Mutating a Minibinder Against a Phage Family Protein

The target is a phage family protein from Oscillospiraceae.

Target sequence: MGLERRIYRFVDSGSDPIGIFISRLEPKMQQKIRTQIKVLTAPQCSFQPPLVKAFRLDRYKGFYELRIRLRQMVRIIFYINTEGDIVLLHGFVKRHERATEQALETARARKLALASGTAGITKLDFISGGDFDAKTL

Starting binder: EEEDENLNFDKEEGEMIGSIFASDPELFKKVIIESKIPKKSEKQRKRIGKEFGEFNEEAGKLFDEIVKELLQ

Structure prediction before any mutation:
Amino acid sequence: MGLERRIYRFVDSGSDPIGIFISRLEPKMQQKIRTQIKVLTAPQCSFQPPLVKAFRLDRYKGFYELRIRLRQMVRIIFYINTEGDIVLLHGFVKRHERATEQALETARARKLALASGTAGITKLDFISGGDFDAKTL
Amino acid sequence: EEEDENLNFDKEEGEMIGSIFASDPELFKKVIIESKIPKKSEKQRKRIGKEFGEFNEEAGKLFDEIVKELLQ
């Protein structure tokens, strides 16, 4: 039996950009994101289409994109740390191909900030209800 | 679109997610508990269970079992 993966999100000086991004989306999209993030915690969840894309370009090697589709095409860029945990870096709505490259540059800068210690992570806790859906289910 | 109270998964998404839920009942239960599913009508819940069953037969059976336990 494999252990459930832990999930963290990027934070910077009290700012929670992942939480803010998700909180501004439609309730149905928020719920679908919550479900797909929980699916990522399963040890049998492989990081491949249709839910996840792994980037192959050397500059973005090690980054993944969680794909959530409804009326909008939501993407959440993440990587796997040395302990095998998921770290969410940046969420965006993909409207055209350049949006992904711009998002990857943001994610790359955030990962560098984590590595240098100028930013941090916090655990994503769906039970607290305060992360990106304060209204109860 | 006929209605938008379905799971909103396409076929490939639904099959992958259904397989994961079928193999991890505790995860599936947590997802259901944290959703609006327990507060939906019995008709709506049965429709959702049927949709899970179309993606993965075992997931559909497990969905019905979990919902029955939660609403006792």

All structures and changes in binding described here are computer predictions, not laboratory measurements.

Problem. In the binder's first helix, Met16 rests on target Pro50 and Leu51, and Ile17 on Leu51. What happens on changing methionine 16 to isoleucine and isoleucine 17 to leucine?

Solution. The variant underperforms badly in silico, with no reliable bound structure, so the starting binder remains the parent sequence. Both replacements are hydrophobic, which suggests that shape matters at this patch.

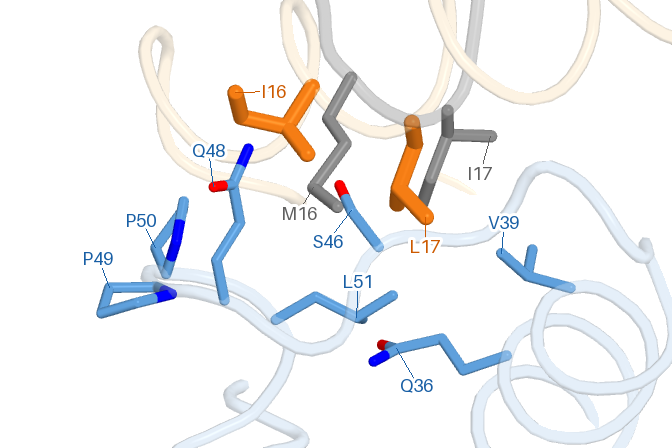
Positions 16 and 17 near target Pro50 and Leu51, with old side chains gray, new ones orange and target residues blue. Throughout, dashed lines are the polar contacts of just the one model drawn; the text counts only contacts that most of the models share.

Problem. Binder Asp4 forms a salt bridge with target Lys28, while Ile17 touches target Leu51. How do aspartate 4 to threonine and isoleucine 17 to tryptophan fare?

Solution. They are predicted to be severely damaging and are dropped. No convincing complex forms, perhaps because a charge pair disappears or the large indole fits poorly.

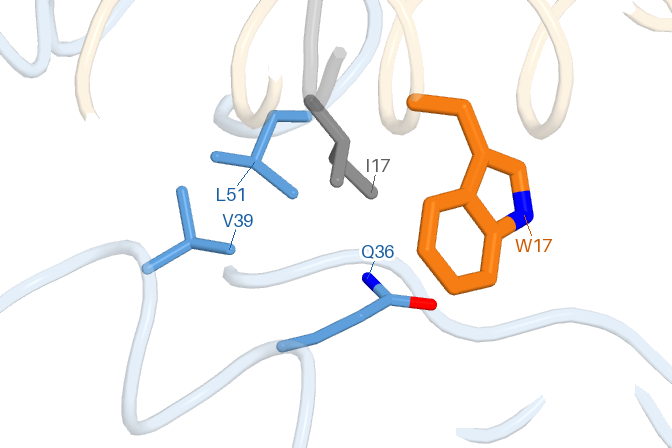
Isoleucine 17 to tryptophan beside target Val39 and Leu51.

Problem. Binder Glu13 pairs with target Lys32 and Arg69 and lies against Pro50 and Leu51; binder Lys39 has no stable contact. What about glutamate 13 to lysine with lysine 39 to glutamate?

Solution. The variant falls far below the parent sequence in silico and is discarded. Its placement is uncertain, plausibly because Lys13 would face two positive target side chains.

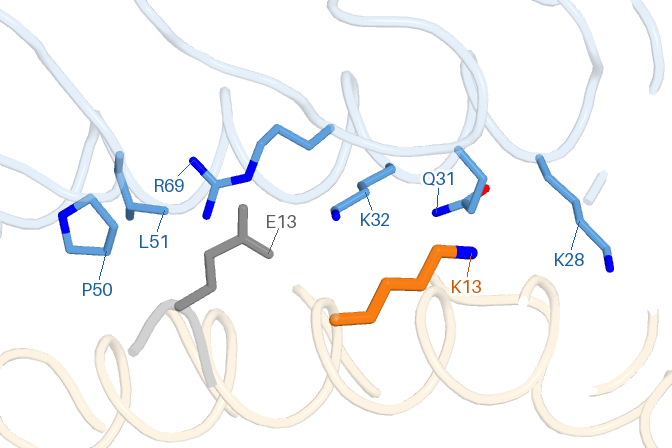
Glutamate 13 to lysine, overlaid on the parent's pose, near target Lys32 and Arg69.

Problem. Binder loop residue Asp24 grazes target Ala42 and Gln44. What follows from aspartate 24 to asparagine, plus the noncontacting lysine 39 to tryptophan?

Solution. This variant outperforms in silico and becomes the parent sequence. Asn24 and the backbone of binder Ser23 hydrogen-bond to target Gln44, and binder Glu34 gains a salt bridge with target Arg34. An amide can both donate and accept hydrogen bonds, which may suit glutamine. Trp39 makes no lasting contact, though an indirect contribution is possible.

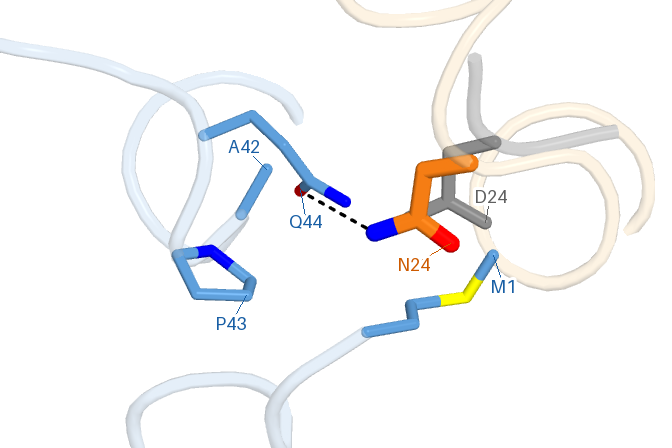
Aspartate 24 to asparagine beside target Ala42 and Gln44.

Problem. In the binder's second helix, Leu27 touches target Lys38 and Ala42, and Lys30 pairs with target Glu4. What do leucine 27 to tyrosine and lysine 30 to glutamate do?

Solution. Predicted binding suffers greatly, and the parent sequence stays. Tyr27 adds contact with target Glu4, but Glu30 pairs with target Lys38 instead, and binder Ser23 loses its hydrogen bond. The new contacts apparently cannot replace the old.

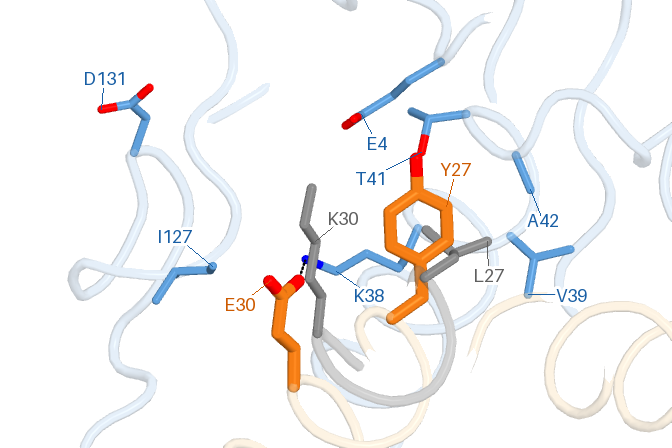
The mutations at 27 and 30 near target Glu4, Lys38 and Ala42.

Problem. Binder Asn6 has no regular partner, while Glu34 bridges to target Arg34 and Lys38. What is the effect of asparagine 6 to valine and glutamate 34 to aspartate?

Solution. The pair is predicted to be advantageous and is carried forward. Asp34 keeps both salt bridges and adds a hydrogen bond to target Gln31, while Val6 brushes target Thr35. The shorter acid may position its charge better, although the two mutations are not tested separately.

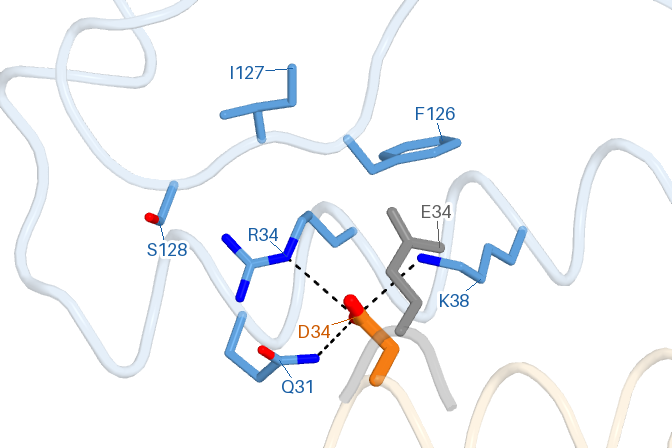
Glutamate 34 to aspartate among target Gln31, Arg34 and Lys38.

Problem. Binder Met16 covers target Pro50 and Leu51, and Ser35 lightly touches target Gln31 and Thr35. How do methionine 16 to glutamine and serine 35 to asparagine compare?

Solution. They are predicted to be tolerated, with about the same result, so the parent sequence is retained. Gln16 keeps the packing and hydrogen-bonds to the target backbone at Gln48 and Leu51, and Asn35 bonds to target Thr35. Binder Asp34, however, loses its links to target Gln31 and Arg34, so gains and losses may cancel.

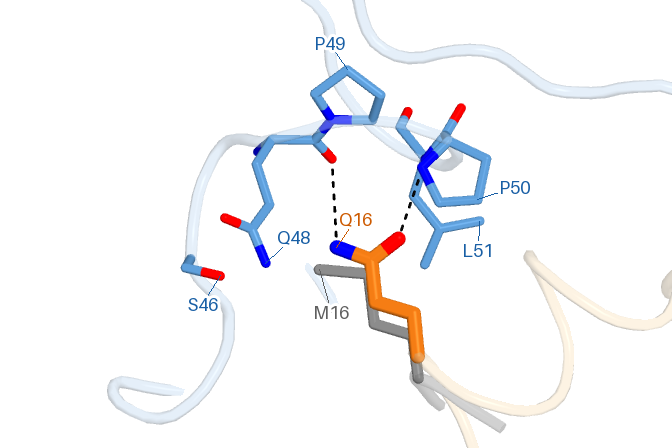
Methionine 16 to glutamine near target Gln48, Pro50 and Leu51.

Problem. What if methionine 16 to glutamine, over target Pro50 and Leu51, comes with lysine 30 to arginine, at the salt bridge to target Glu4?

Solution. This combination underperforms in silico and is set aside. Arg30 keeps the bridge and Gln16 again bonds to the backbone, but it leaves target Pro50, while binder Ile20 and Asn24 stop packing against target Gln44. The lost packing may outweigh the added hydrogen bonds.

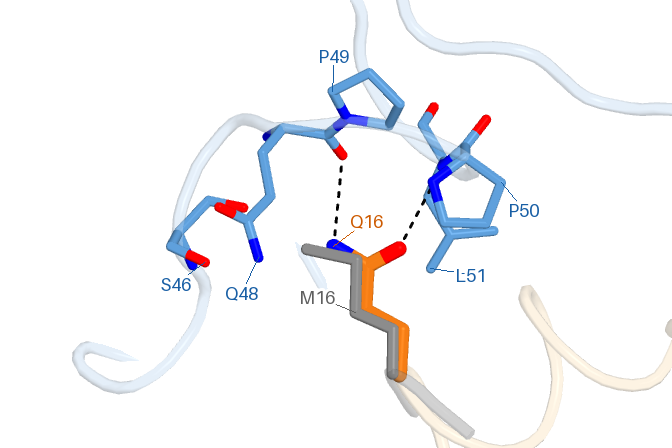
Methionine 16 to glutamine alongside target Gln48, Pro50 and Leu51.

Problem. Binder Ser23 bonds through its backbone to target Gln44, and Val31 leans on target Lys38. What comes of serine 23 to lysine and valine 31 to lysine?

Solution. The predicted damage is heavy, and neither mutation is kept. No dependable pose emerges; one possible cause is repulsion between binder Lys31 and the target's Arg34 and Lys38.

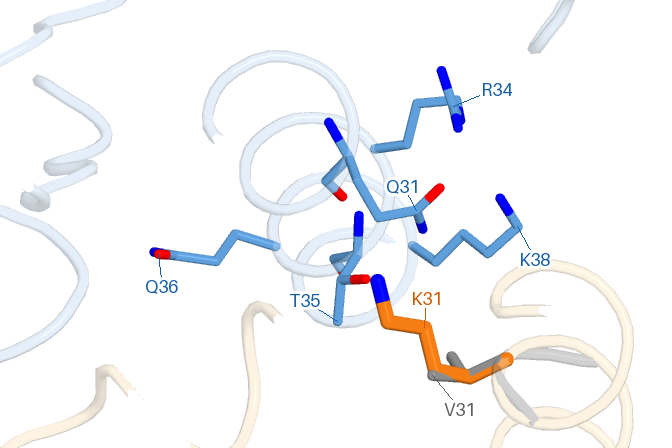
Valine 31 to lysine, overlaid on the parent's pose, near target Arg34 and Lys38.

Problem. Binder Leu7 has no consistent contact, and Ser35 skims target Gln31 and Thr35. Where do leucine 7 to phenylalanine and serine 35 to asparagine lead?

Solution. The variant outperforms the parent sequence in silico and replaces it. Phe7 settles against target Thr35, and Asn35 hydrogen-bonds to target Gln31 and Thr35. Both larger side chains seem to span gaps to the target helix. Asn35 also appears in an earlier variant that makes no difference, so its benefit may depend on the accompanying mutation.

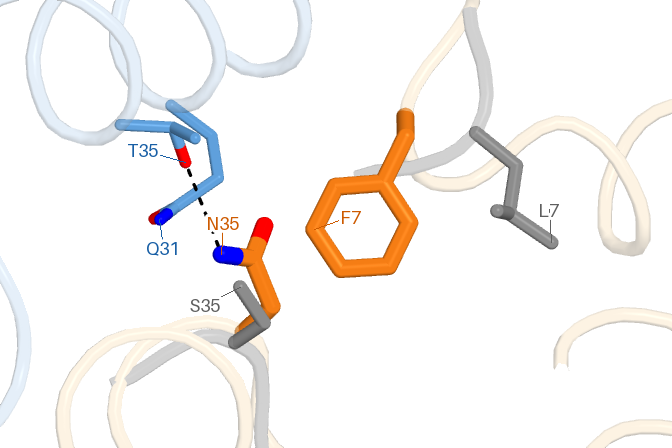
The mutations at 7 and 35 beside target Gln31 and Thr35.

Problem. Binder Asp34 and Asn35 together make polar links to target Gln31, Arg34, Thr35 and Lys38. What about aspartate 34 to threonine and asparagine 35 to leucine?

Solution. The variant underperforms by a wide margin in silico and is rejected. Thr34 merely touches target Arg34, and Leu35 target Gln31. Binder Phe7 and Glu12 lose packing, and Glu13 its salt bridge, suggesting that the polar pair steadies the wider interface.

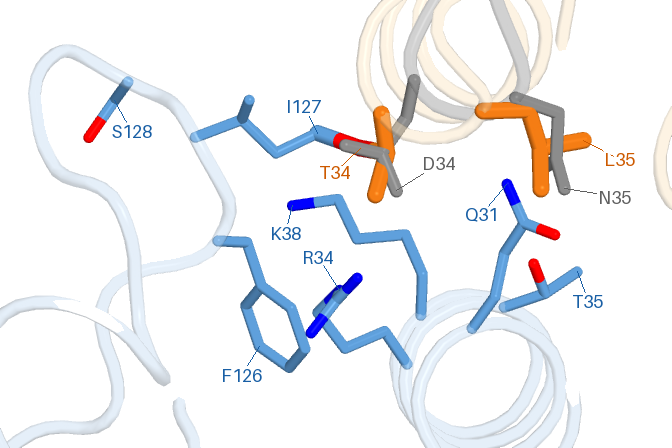
The mutations at 34 and 35 facing target Gln31, Arg34, Thr35 and Lys38.

Problem. Binder Glu13 now pairs with target Lys32 and touches Leu51, while Ser23 contacts target Gln44. How do glutamate 13 to isoleucine and serine 23 to valine perform?

Solution. They are predicted to be strongly damaging, leaving the parent sequence in place. The binder cannot be placed reliably. Isoleucine offers no charge to target Lys32, and branched valine may distort the backbone near Gln44.

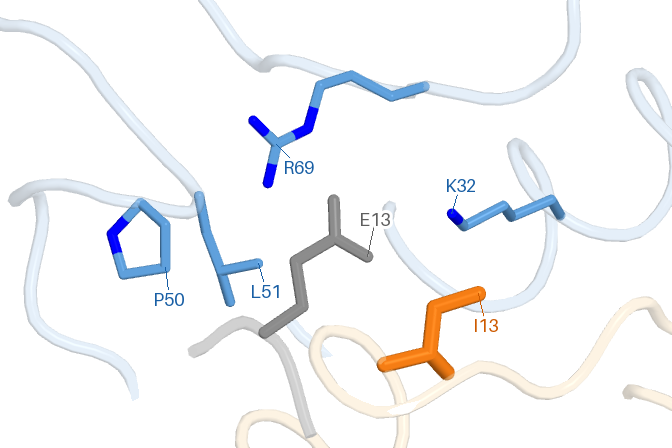
Glutamate 13 to isoleucine, overlaid on the parent's pose, near target Lys32 and Leu51.

Problem. Binder Phe7 lies on target Thr35, whereas Ile32 has no steady partner. What results from phenylalanine 7 to alanine and isoleucine 32 to leucine?

Solution. The variant underperforms in silico and is not adopted. Neither new residue holds a contact, and the binder also loses the Lys30 salt bridge, an Asn35 hydrogen bond and Asn24's packing. Alanine is probably too short to reach Thr35, though Leu32 may share responsibility.

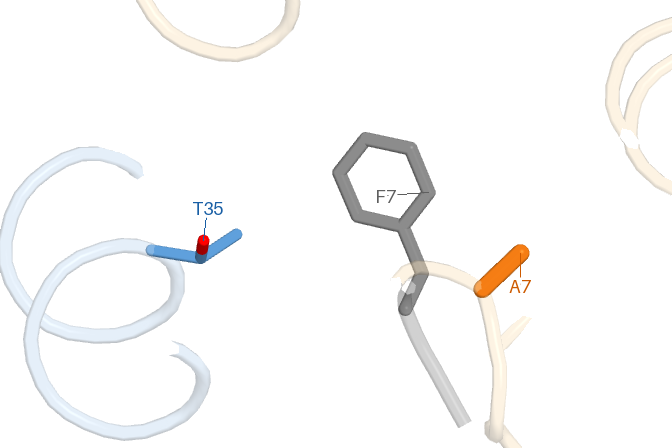
Phenylalanine 7 to alanine beside target Thr35.

Problem. With binder Phe7 on target Thr35 and Glu13 paired with target Lys32, what do phenylalanine 7 to tyrosine and glutamate 13 to lysine bring?

Solution. A large predicted loss rules them out, and no trustworthy complex appears. Every variant replacing Glu13 behaves this way, pointing to the missing acid and leaving tyrosine's effect unknown.

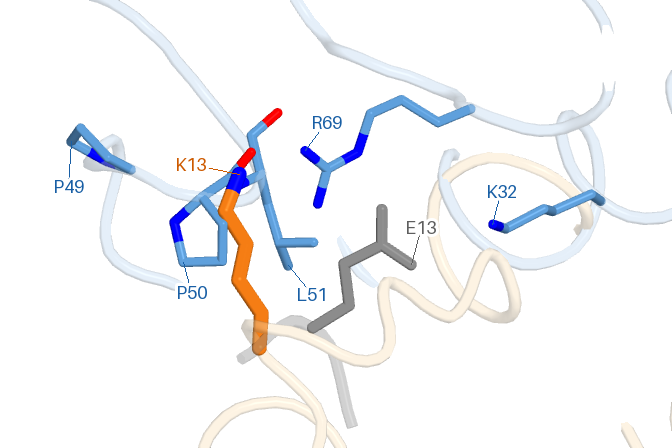
Glutamate 13 to lysine, overlaid on the parent's pose, near target Lys32 and Arg69.

Problem. Binder Ile20 nestles against target Val39, Gln44 and Cys45, and Lys30 pairs with target Glu4. What happens with isoleucine 20 to methionine and lysine 30 to tyrosine?

Solution. The variant underperforms drastically in silico and is abandoned. With no credible pose to inspect, the lost salt bridge and a poorer fit of flexible methionine are both possible causes.

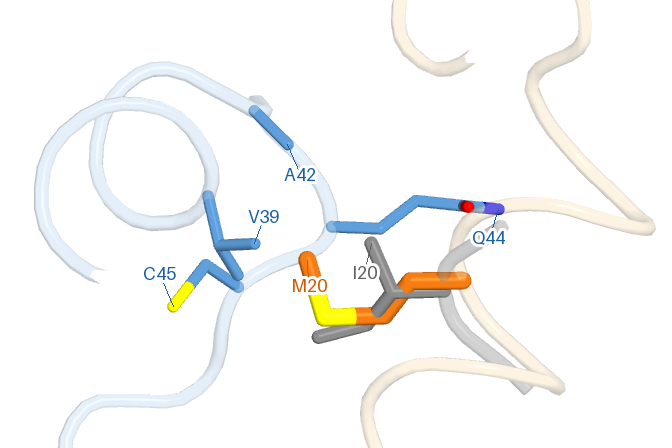
Isoleucine 20 to methionine near target Val39, Gln44 and Cys45.

Problem. Binder Val31 touches target Lys38, and Asp34 engages target Gln31, Arg34 and Lys38. How do valine 31 to isoleucine and aspartate 34 to isoleucine fare?

Solution. They are predicted to be damaging, and the parent sequence stands. Ile31 additionally reaches target Thr35, while Ile34 touches target Arg34 and bonds to Gln31 through its backbone. Both salt bridges vanish, binder Lys30 approaches the like-charged target Lys38, and binder Ile20 leaves target Val39. Extra packing seems a poor substitute for the acid.

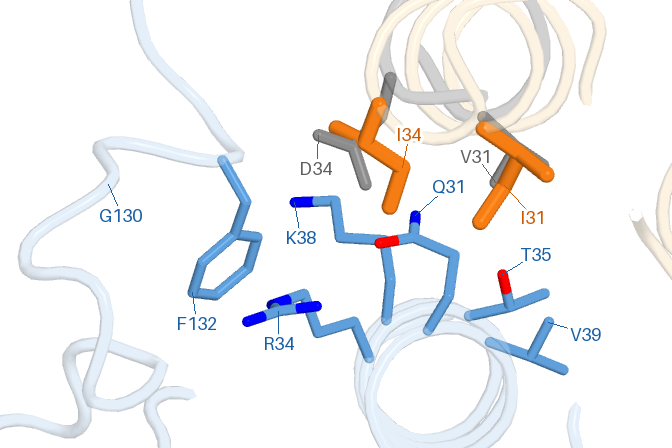
The isoleucine mutations at 31 and 34 near target Arg34, Thr35 and Lys38.

The best design, predicted to bind far better than the start, combines asparagine 6 to valine, leucine 7 to phenylalanine, aspartate 24 to asparagine, glutamate 34 to aspartate, serine 35 to asparagine and lysine 39 to tryptophan.

Final binder: EEEDEVFNFDKEEGEMIGSIFASNPELFKKVIIDNKIPWKSEKQRKRIGKEFGEFNEEAGKLFDEIVKELLQ

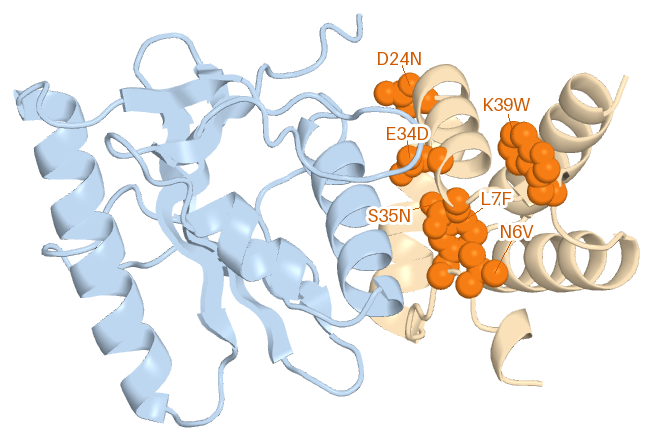
The final complex, with the target pale blue, the binder pale orange and mutated side chains as orange spheres.

What does this target want? Because mutations come in pairs, individual preferences remain inferences. The predictions favor acids at binder positions 10, 13 and 34, facing target Arg69, Lys32 and the Arg34 and Lys38 pair, respectively, and lysine at 30 opposite target Glu4. They favor a hydrophobic face of binder Met16, Ile17, Ile20 and Phe21 across target Val39, Cys45, Pro50 and Leu51, with binder Leu27 and Val31 against target Lys38.

Around these, they favor binder Phe7 on target Thr35, Ser23 and Asn24 at target Gln44, and Asn35 by target Gln31 and Thr35. They disfavor removing the charge at 13, 30 or 34, placing lysine beside the target's basic residues, and reshaping the side chains at 17 and 20.